# Nanobody variants against a Bacillota acylphosphatase

The target is an acylphosphatase from Bacillota: MIRKHIRFYGWVQGVGFRWRARHAADLVGAVGWVRNESDGSVSMEIQGTEEEIDRVILMIEQGSYVRIESMDVRTVPTEPDEHGFRIR

The starting nanobody, numbered sequentially along its chain, is: DVQLVESGGGLVQAGGSLRLSCAASGFTVGDDFMYWGRQAPGKGREWVSGITWRSGFTAYASSVKGRFTISRDNAKNTLYLQMNNLKPEDTALYYCAKRKLGRGSRIYWGQGTQVTVSS

Computed backbone of the complex, before any changes:
Amino acid sequence: MIRKHIRFYGWVQGVGFRWRARHAADLVGAVGWVRNESDGSVSMEIQGTEEEIDRVILMIEQGSYVRIESMDVRTVPTEPDEHGFRIR
Amino acid sequence: DVQLVESGGGLVQAGGSLRLSCAASGFTVGDDFMYWGRQAPGKGREWVSGITWRSGFTAYASSVKGRFTISRDNAKNTLYLQMNNLKPEDTALYYCAKRKLGRGSRIYWGQGTQVTVSS
């Protein structure tokens, strides 16, 4: 179990990004949250295995209107009592 | 020196098949995301398919799902795209690409191989 904080830049707001992230996280059983930021970026924290997190990222990229130009990814402390994946 | 070298493009009639290859060098593909993208004349670059190299999980754009198959050969450090039931709208320059996750993670694109599908 690891937890990553990811900031997504590009064409990421208004394109179904957050709903794709929730659907993907629920499918793989990862927990965390996703949020639009005021600068047009999207922030996500996601907790699971490396493979689960990678699958979520690829499933988000599959979105027809999503265009991730760059990401900043860092490892953060896990949240052992967190349940589910929320849109904030 | 990172290089992605695509090959296998060509001219094919509608309904035909092609297999594209992408030889990766100058890095060890281990935790990278690998992709195929394409650019038709006068259009922007389109994401076609991706694979998580570590686990082999694959994803496809809706326009190619069921017709195209992405795969990898770890021993040869090579990415493939099997394209079946090709259509004229698949005509494009096809690019291999990679993304390594981290700070400022961006996609690195190859030079491309031309696929032309005649009606």

All structures, and all verdicts on whether a mutation helps, harms or leaves binding alone, come from computation and not from measurement.

## CDR1 and CDR2 against the helical face

The first candidate combines F33->Y and G102->S, and its modelled interaction is far weaker than that of the starting design, the initial template. Binder F33 lies against target D54, I57 and L58, whereas Y33 keeps L58 and hydrogen bonds to target E61. The pose shifts, binder Y35 loses E61, and S102 lacks the glycine's backbone hydrogen bond to target V73. Either mutation could be responsible.

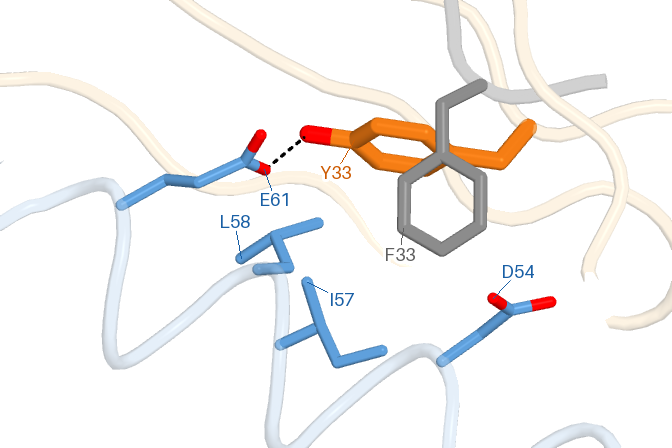
F33->Y beside target D54, I57, L58 and E61, with the old side chain in gray, the new one in orange and target residues in blue. Only one of the repeated predictions is pictured each time, with dashes for its possible hydrogen bonds; the text follows the consensus of the predictions, so the two can differ.

R54->G is predicted to destabilize the complex severely. Binder R54 has no steady target contact in the template, yet the candidate cannot be placed reliably. The contacts do not explain this, although glycine may make CDR2 too flexible.

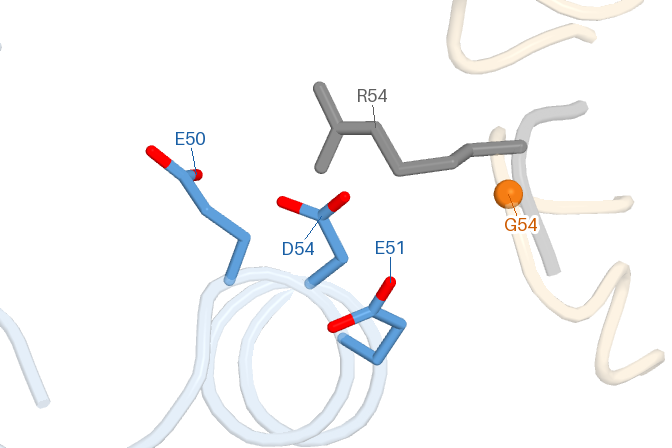
R54->G, laid onto the template's pose, with target E50, E51 and D54.

F33->I underperforms in silico by a wide margin. Isoleucine still meets target D54 and I57 but misses L58, while CDR3 loses hydrogen bonds to the backbone of target I68 and M71. Hydrophobicity alone seems insufficient, and the broad phenyl ring may seat the whole binder.

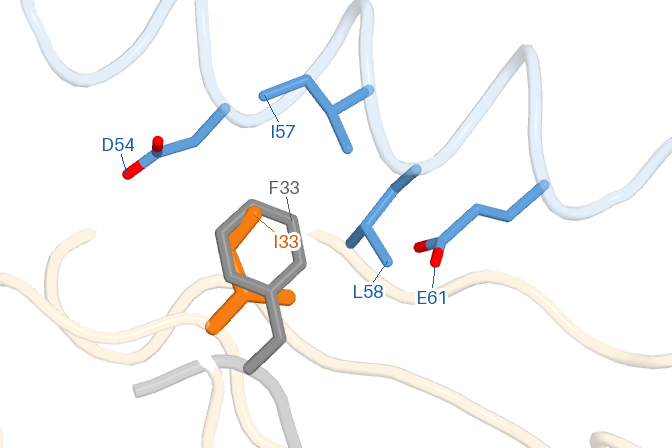
F33->I with target D54, I57, L58 and E61.

For F33->S, the predicted effect is strongly negative. Serine hydrogen bonds to target D54 but gives up the nonpolar contact with I57 and L58. The pose shifts, and binder G102 and G104 lose their backbone pairing with the target, suggesting that a small polar group cannot replace the ring as an anchor.

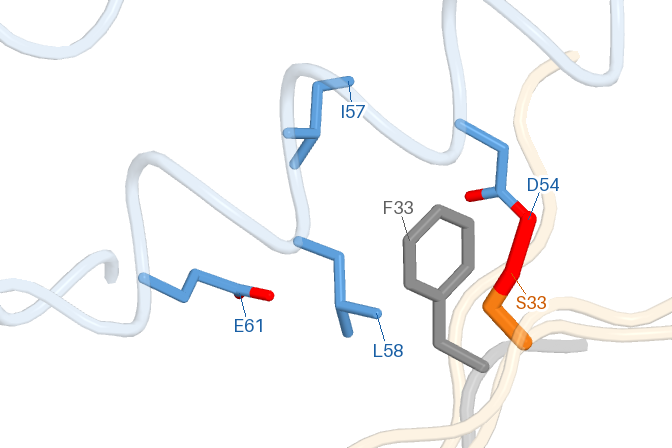
F33->S with target D54, I57, L58 and E61.

Pairing F57->V with R106->I makes the modelled interaction much weaker. In the template, binder F57 covers target R55, L58 and M59, and binder R106 rests on target S70. The candidate has no dependable binding geometry, so its contacts cannot apportion the loss.

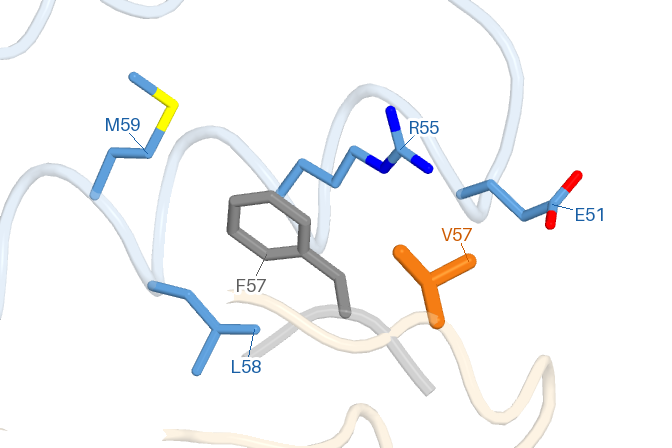
F57->V with target E51, R55, L58 and M59.

## The strand edge and the neighboring helix

G104->N outperforms the template in silico and is carried forward. Like glycine, asparagine pairs its backbone with that of target M71 and makes a backbone hydrogen bond to target D72. These unchanged contacts leave the gain unexplained, though a less flexible residue may help hold CDR3 in shape along the strand.

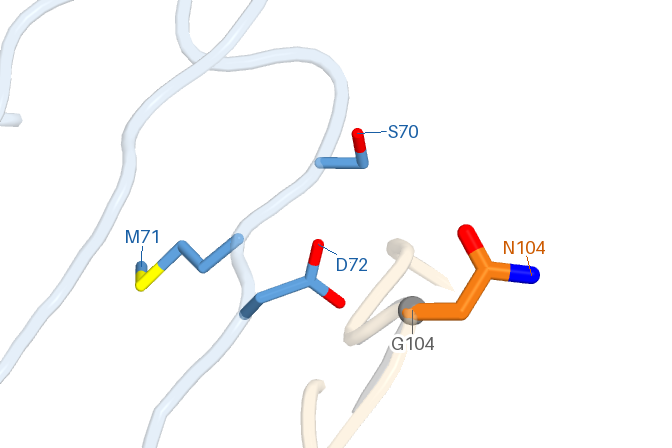
G104->N with target S70, M71 and D72.

Together, F33->V and S105->G are predicted to destabilize the complex greatly. V33 reaches target D54 and L58 but not I57, while G105 keeps the backbone bond to target M71 without the serine's packing. Binder R99 also loses its hydrogen bond to target I68. Both mutations remove bulk from the interface, and neither is isolated here.

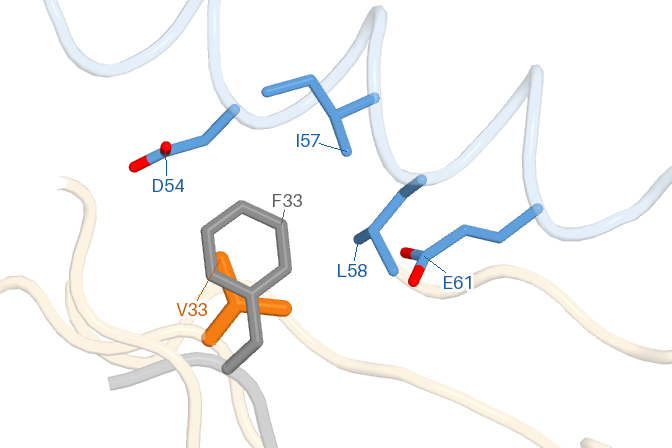
F33->V with target D54, I57, L58 and E61.

The candidate carrying G50->F and L101->H falls far short of the template in silico, and no reliable pose emerges. Binder G50 only grazes target L58 and may leave no room for a ring, while histidine puts a polar group where binder L101 lies against target M71. Either could account for the loss.

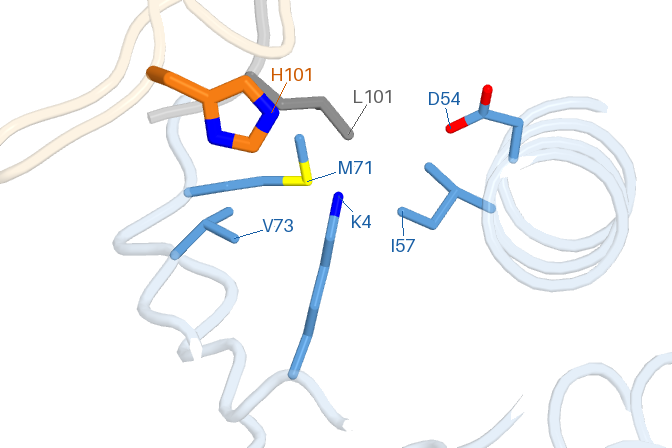
L101->H with target K4, D54, I57, M71 and V73.

A59->P has a negative predicted effect. Proline touches target L58 and Q62 just as alanine does, and binder R54 gains contact with target E50, so the contacts offer no clear cause. Proline may strain the binder's own strand, since it restricts the backbone and lacks an amide hydrogen.

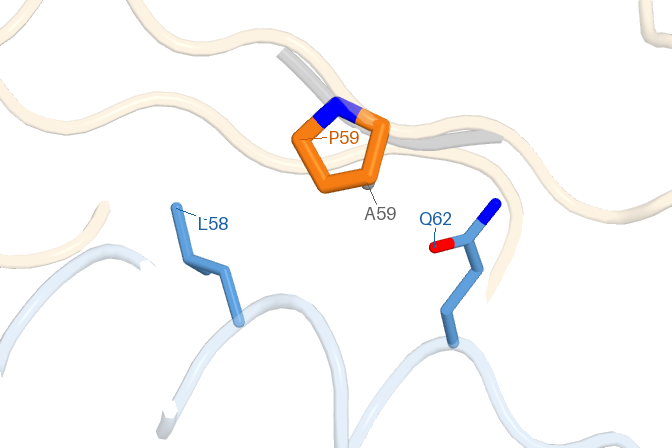
A59->P with target L58 and Q62.

With F57->I, the modelled interaction gets far weaker. Isoleucine retains target R55 and L58 but no longer reaches M59. This stretch of helix appears to need the length and flat face of an aromatic ring, which also fits the earlier result with valine.

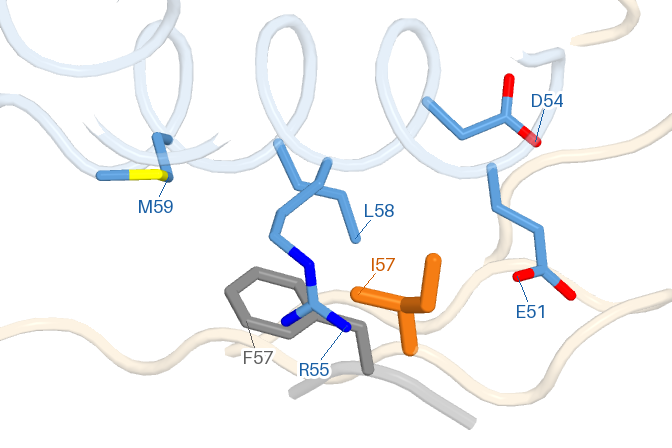
F57->I with target E51, D54, R55, L58 and M59.

## The CDR3 loop and the polar contacts of the helix

R106->I alone leaves the modelled interaction essentially unchanged, and the template keeps arginine. Both side chains rest on target S70, so the charge seems dispensable. This points to F57->V as the likelier cause of the loss when the two were combined.

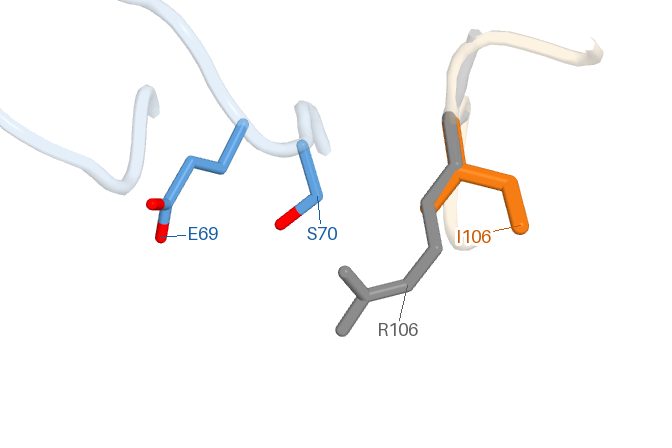
R106->I with target E69 and S70.

G102->R is predicted to destabilize the complex. The backbone hydrogen bond to target V73 disappears, and arginine only brushes M71 and V73. Binder N104 also loses its bond to target D72, and binder R106 leaves target S70, suggesting that the side chain pushes the loop out of position.

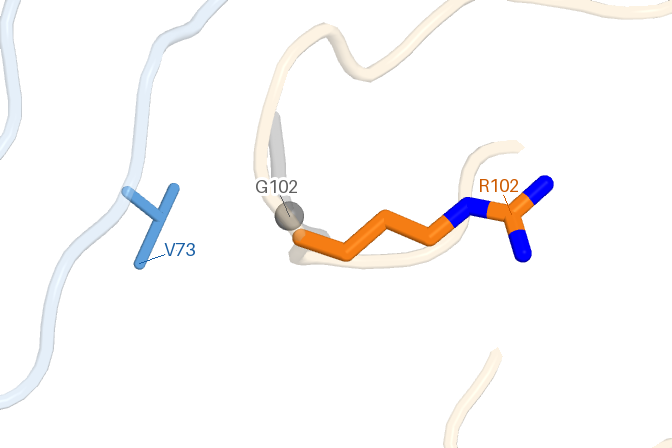
G102->R with target V73.

The predicted effect of S55->E is positive, and this candidate becomes the template. Glutamate preserves the serine's contact with target E51 and adds a salt bridge to target R55. That charge pairing probably supplies the gain, despite the acidic E51 nearby.

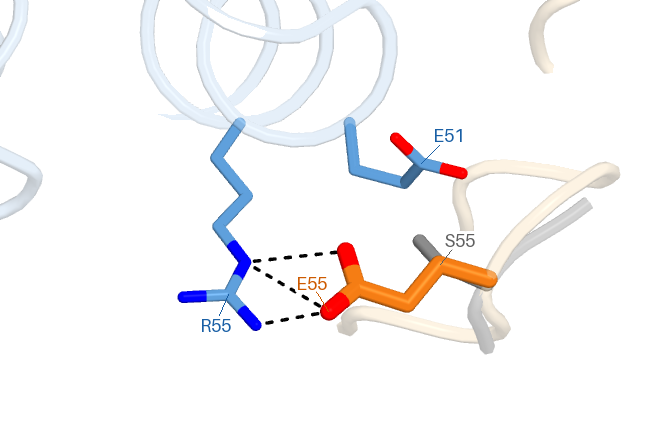
S55->E with target E51 and R55.

G102->S, now on its own, underperforms in silico. Serine keeps the backbone bond to target V73, and binder R103 gains a salt bridge with target D72. However, binder N104 loses its bond to D72 and R106 leaves target S70, so even a small side chain seems to rearrange the loop.

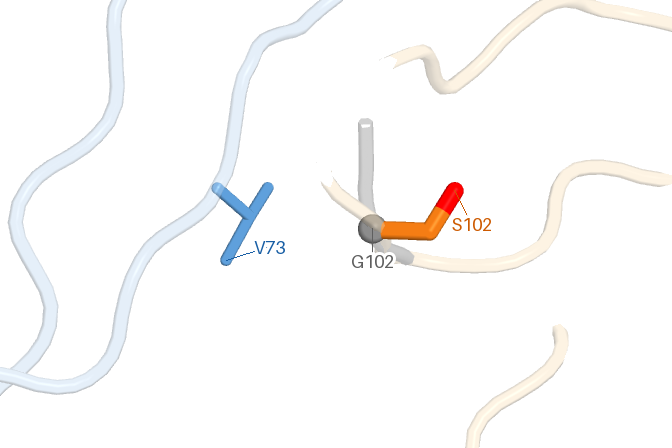
G102->S with target V73.

G102->N weakens the modelled interaction. The bond to target V73 again survives, and binder R103 pairs with target D72 while N104 lets go of it. Binder R54 also comes near the like-charged target K4. All three single mutations of G102 lose the N104 bond, which suggests that glycine allows a loop shape the others disturb.

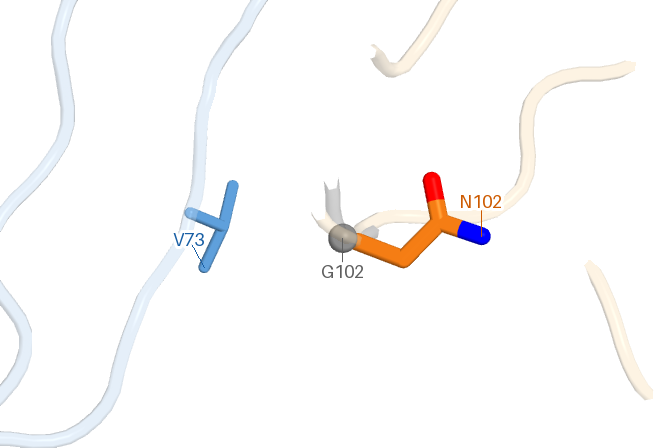
G102->N with target V73.

Y35->V has a large negative predicted effect. The tyrosine lies against target L58 and E61 and hydrogen bonds to the latter, whereas valine hardly reaches E61. Binder N104 also loses its backbone pairing with target M71. Both the ring's reach and its hydroxyl probably matter, though this candidate does not separate them.

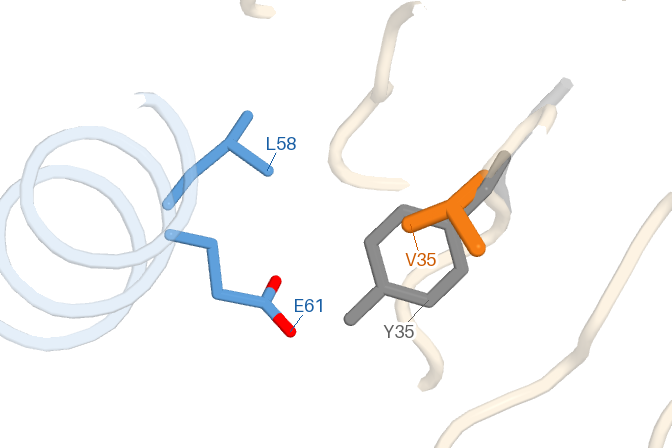
Y35->V with target L58 and E61.

W53->P and E55->D together are predicted to stabilize the complex, and both are kept. Binder W53 has no steady target contact, whereas P53 sits against target D54. Binder D55 retains the contact with target E51 and the salt bridge to R55. Proline may stiffen CDR2 and the shorter acid may be easier to fix in place, but neither can be credited alone.

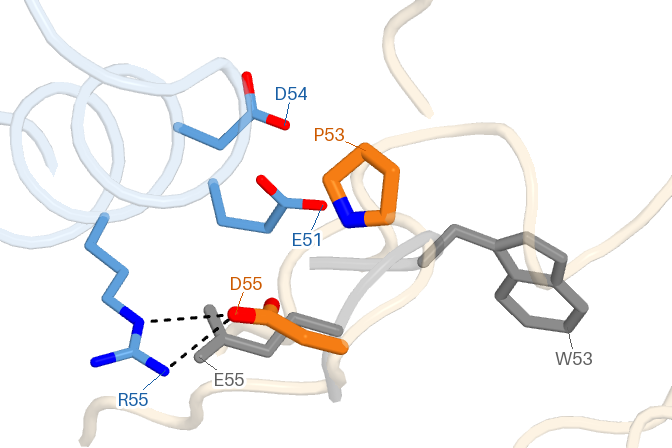
E55->D and W53->P with target E51, D54 and R55.

## The whole interface

The best design carries W53->P, S55->D and G104->N, and it far outperforms the starting design in silico. Its interface is modelled with confidence and includes a salt bridge between binder R54 and target D54.

Its sequence is: DVQLVESGGGLVQAGGSLRLSCAASGFTVGDDFMYWGRQAPGKGREWVSGITPRDGFTAYASSVKGRFTISRDNAKNTLYLQMNNLKPEDTALYYCAKRKLGRNSRIYWGQGTQVTVSS

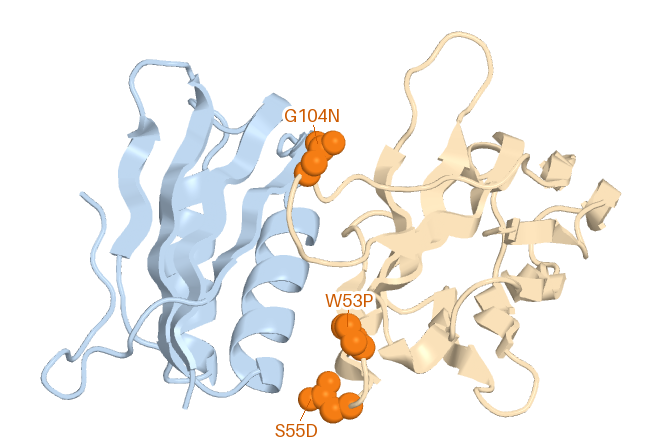
The final complex, with the target in pale blue, the binder in pale orange and side chains that differ from the start as orange spheres.

On the target's helix, the predictions favor aromatic cover of the nonpolar patch formed by I57, L58 and M59. That means phenylalanine at binder positions 33 and 57, and tyrosine at 35 to hydrogen bond with target E61. At the rim they favor an acidic residue at binder position 55, facing target R55, with the best result coming from aspartate alongside proline at 53.

Along the target strand from M71 to V73, the predictions favor backbone pairing through binder positions 102, 104 and 105, with glycine at 102 and asparagine at 104. Binder L101 adds nonpolar contact with target I57 and M71, and binder R99 links target E61 to the backbone of I68, although neither is tested by a single mutation. Binder position 106 accepts arginine or isoleucine.

The predictions disfavor smaller replacements for the binder's aromatic residues at 33, 35 and 57, a side chain at 102, glycine at 54 and proline at 59. A new hydrogen bond or salt bridge does not appear to compensate when the aromatic packing or the fit of CDR3 along the strand is disturbed.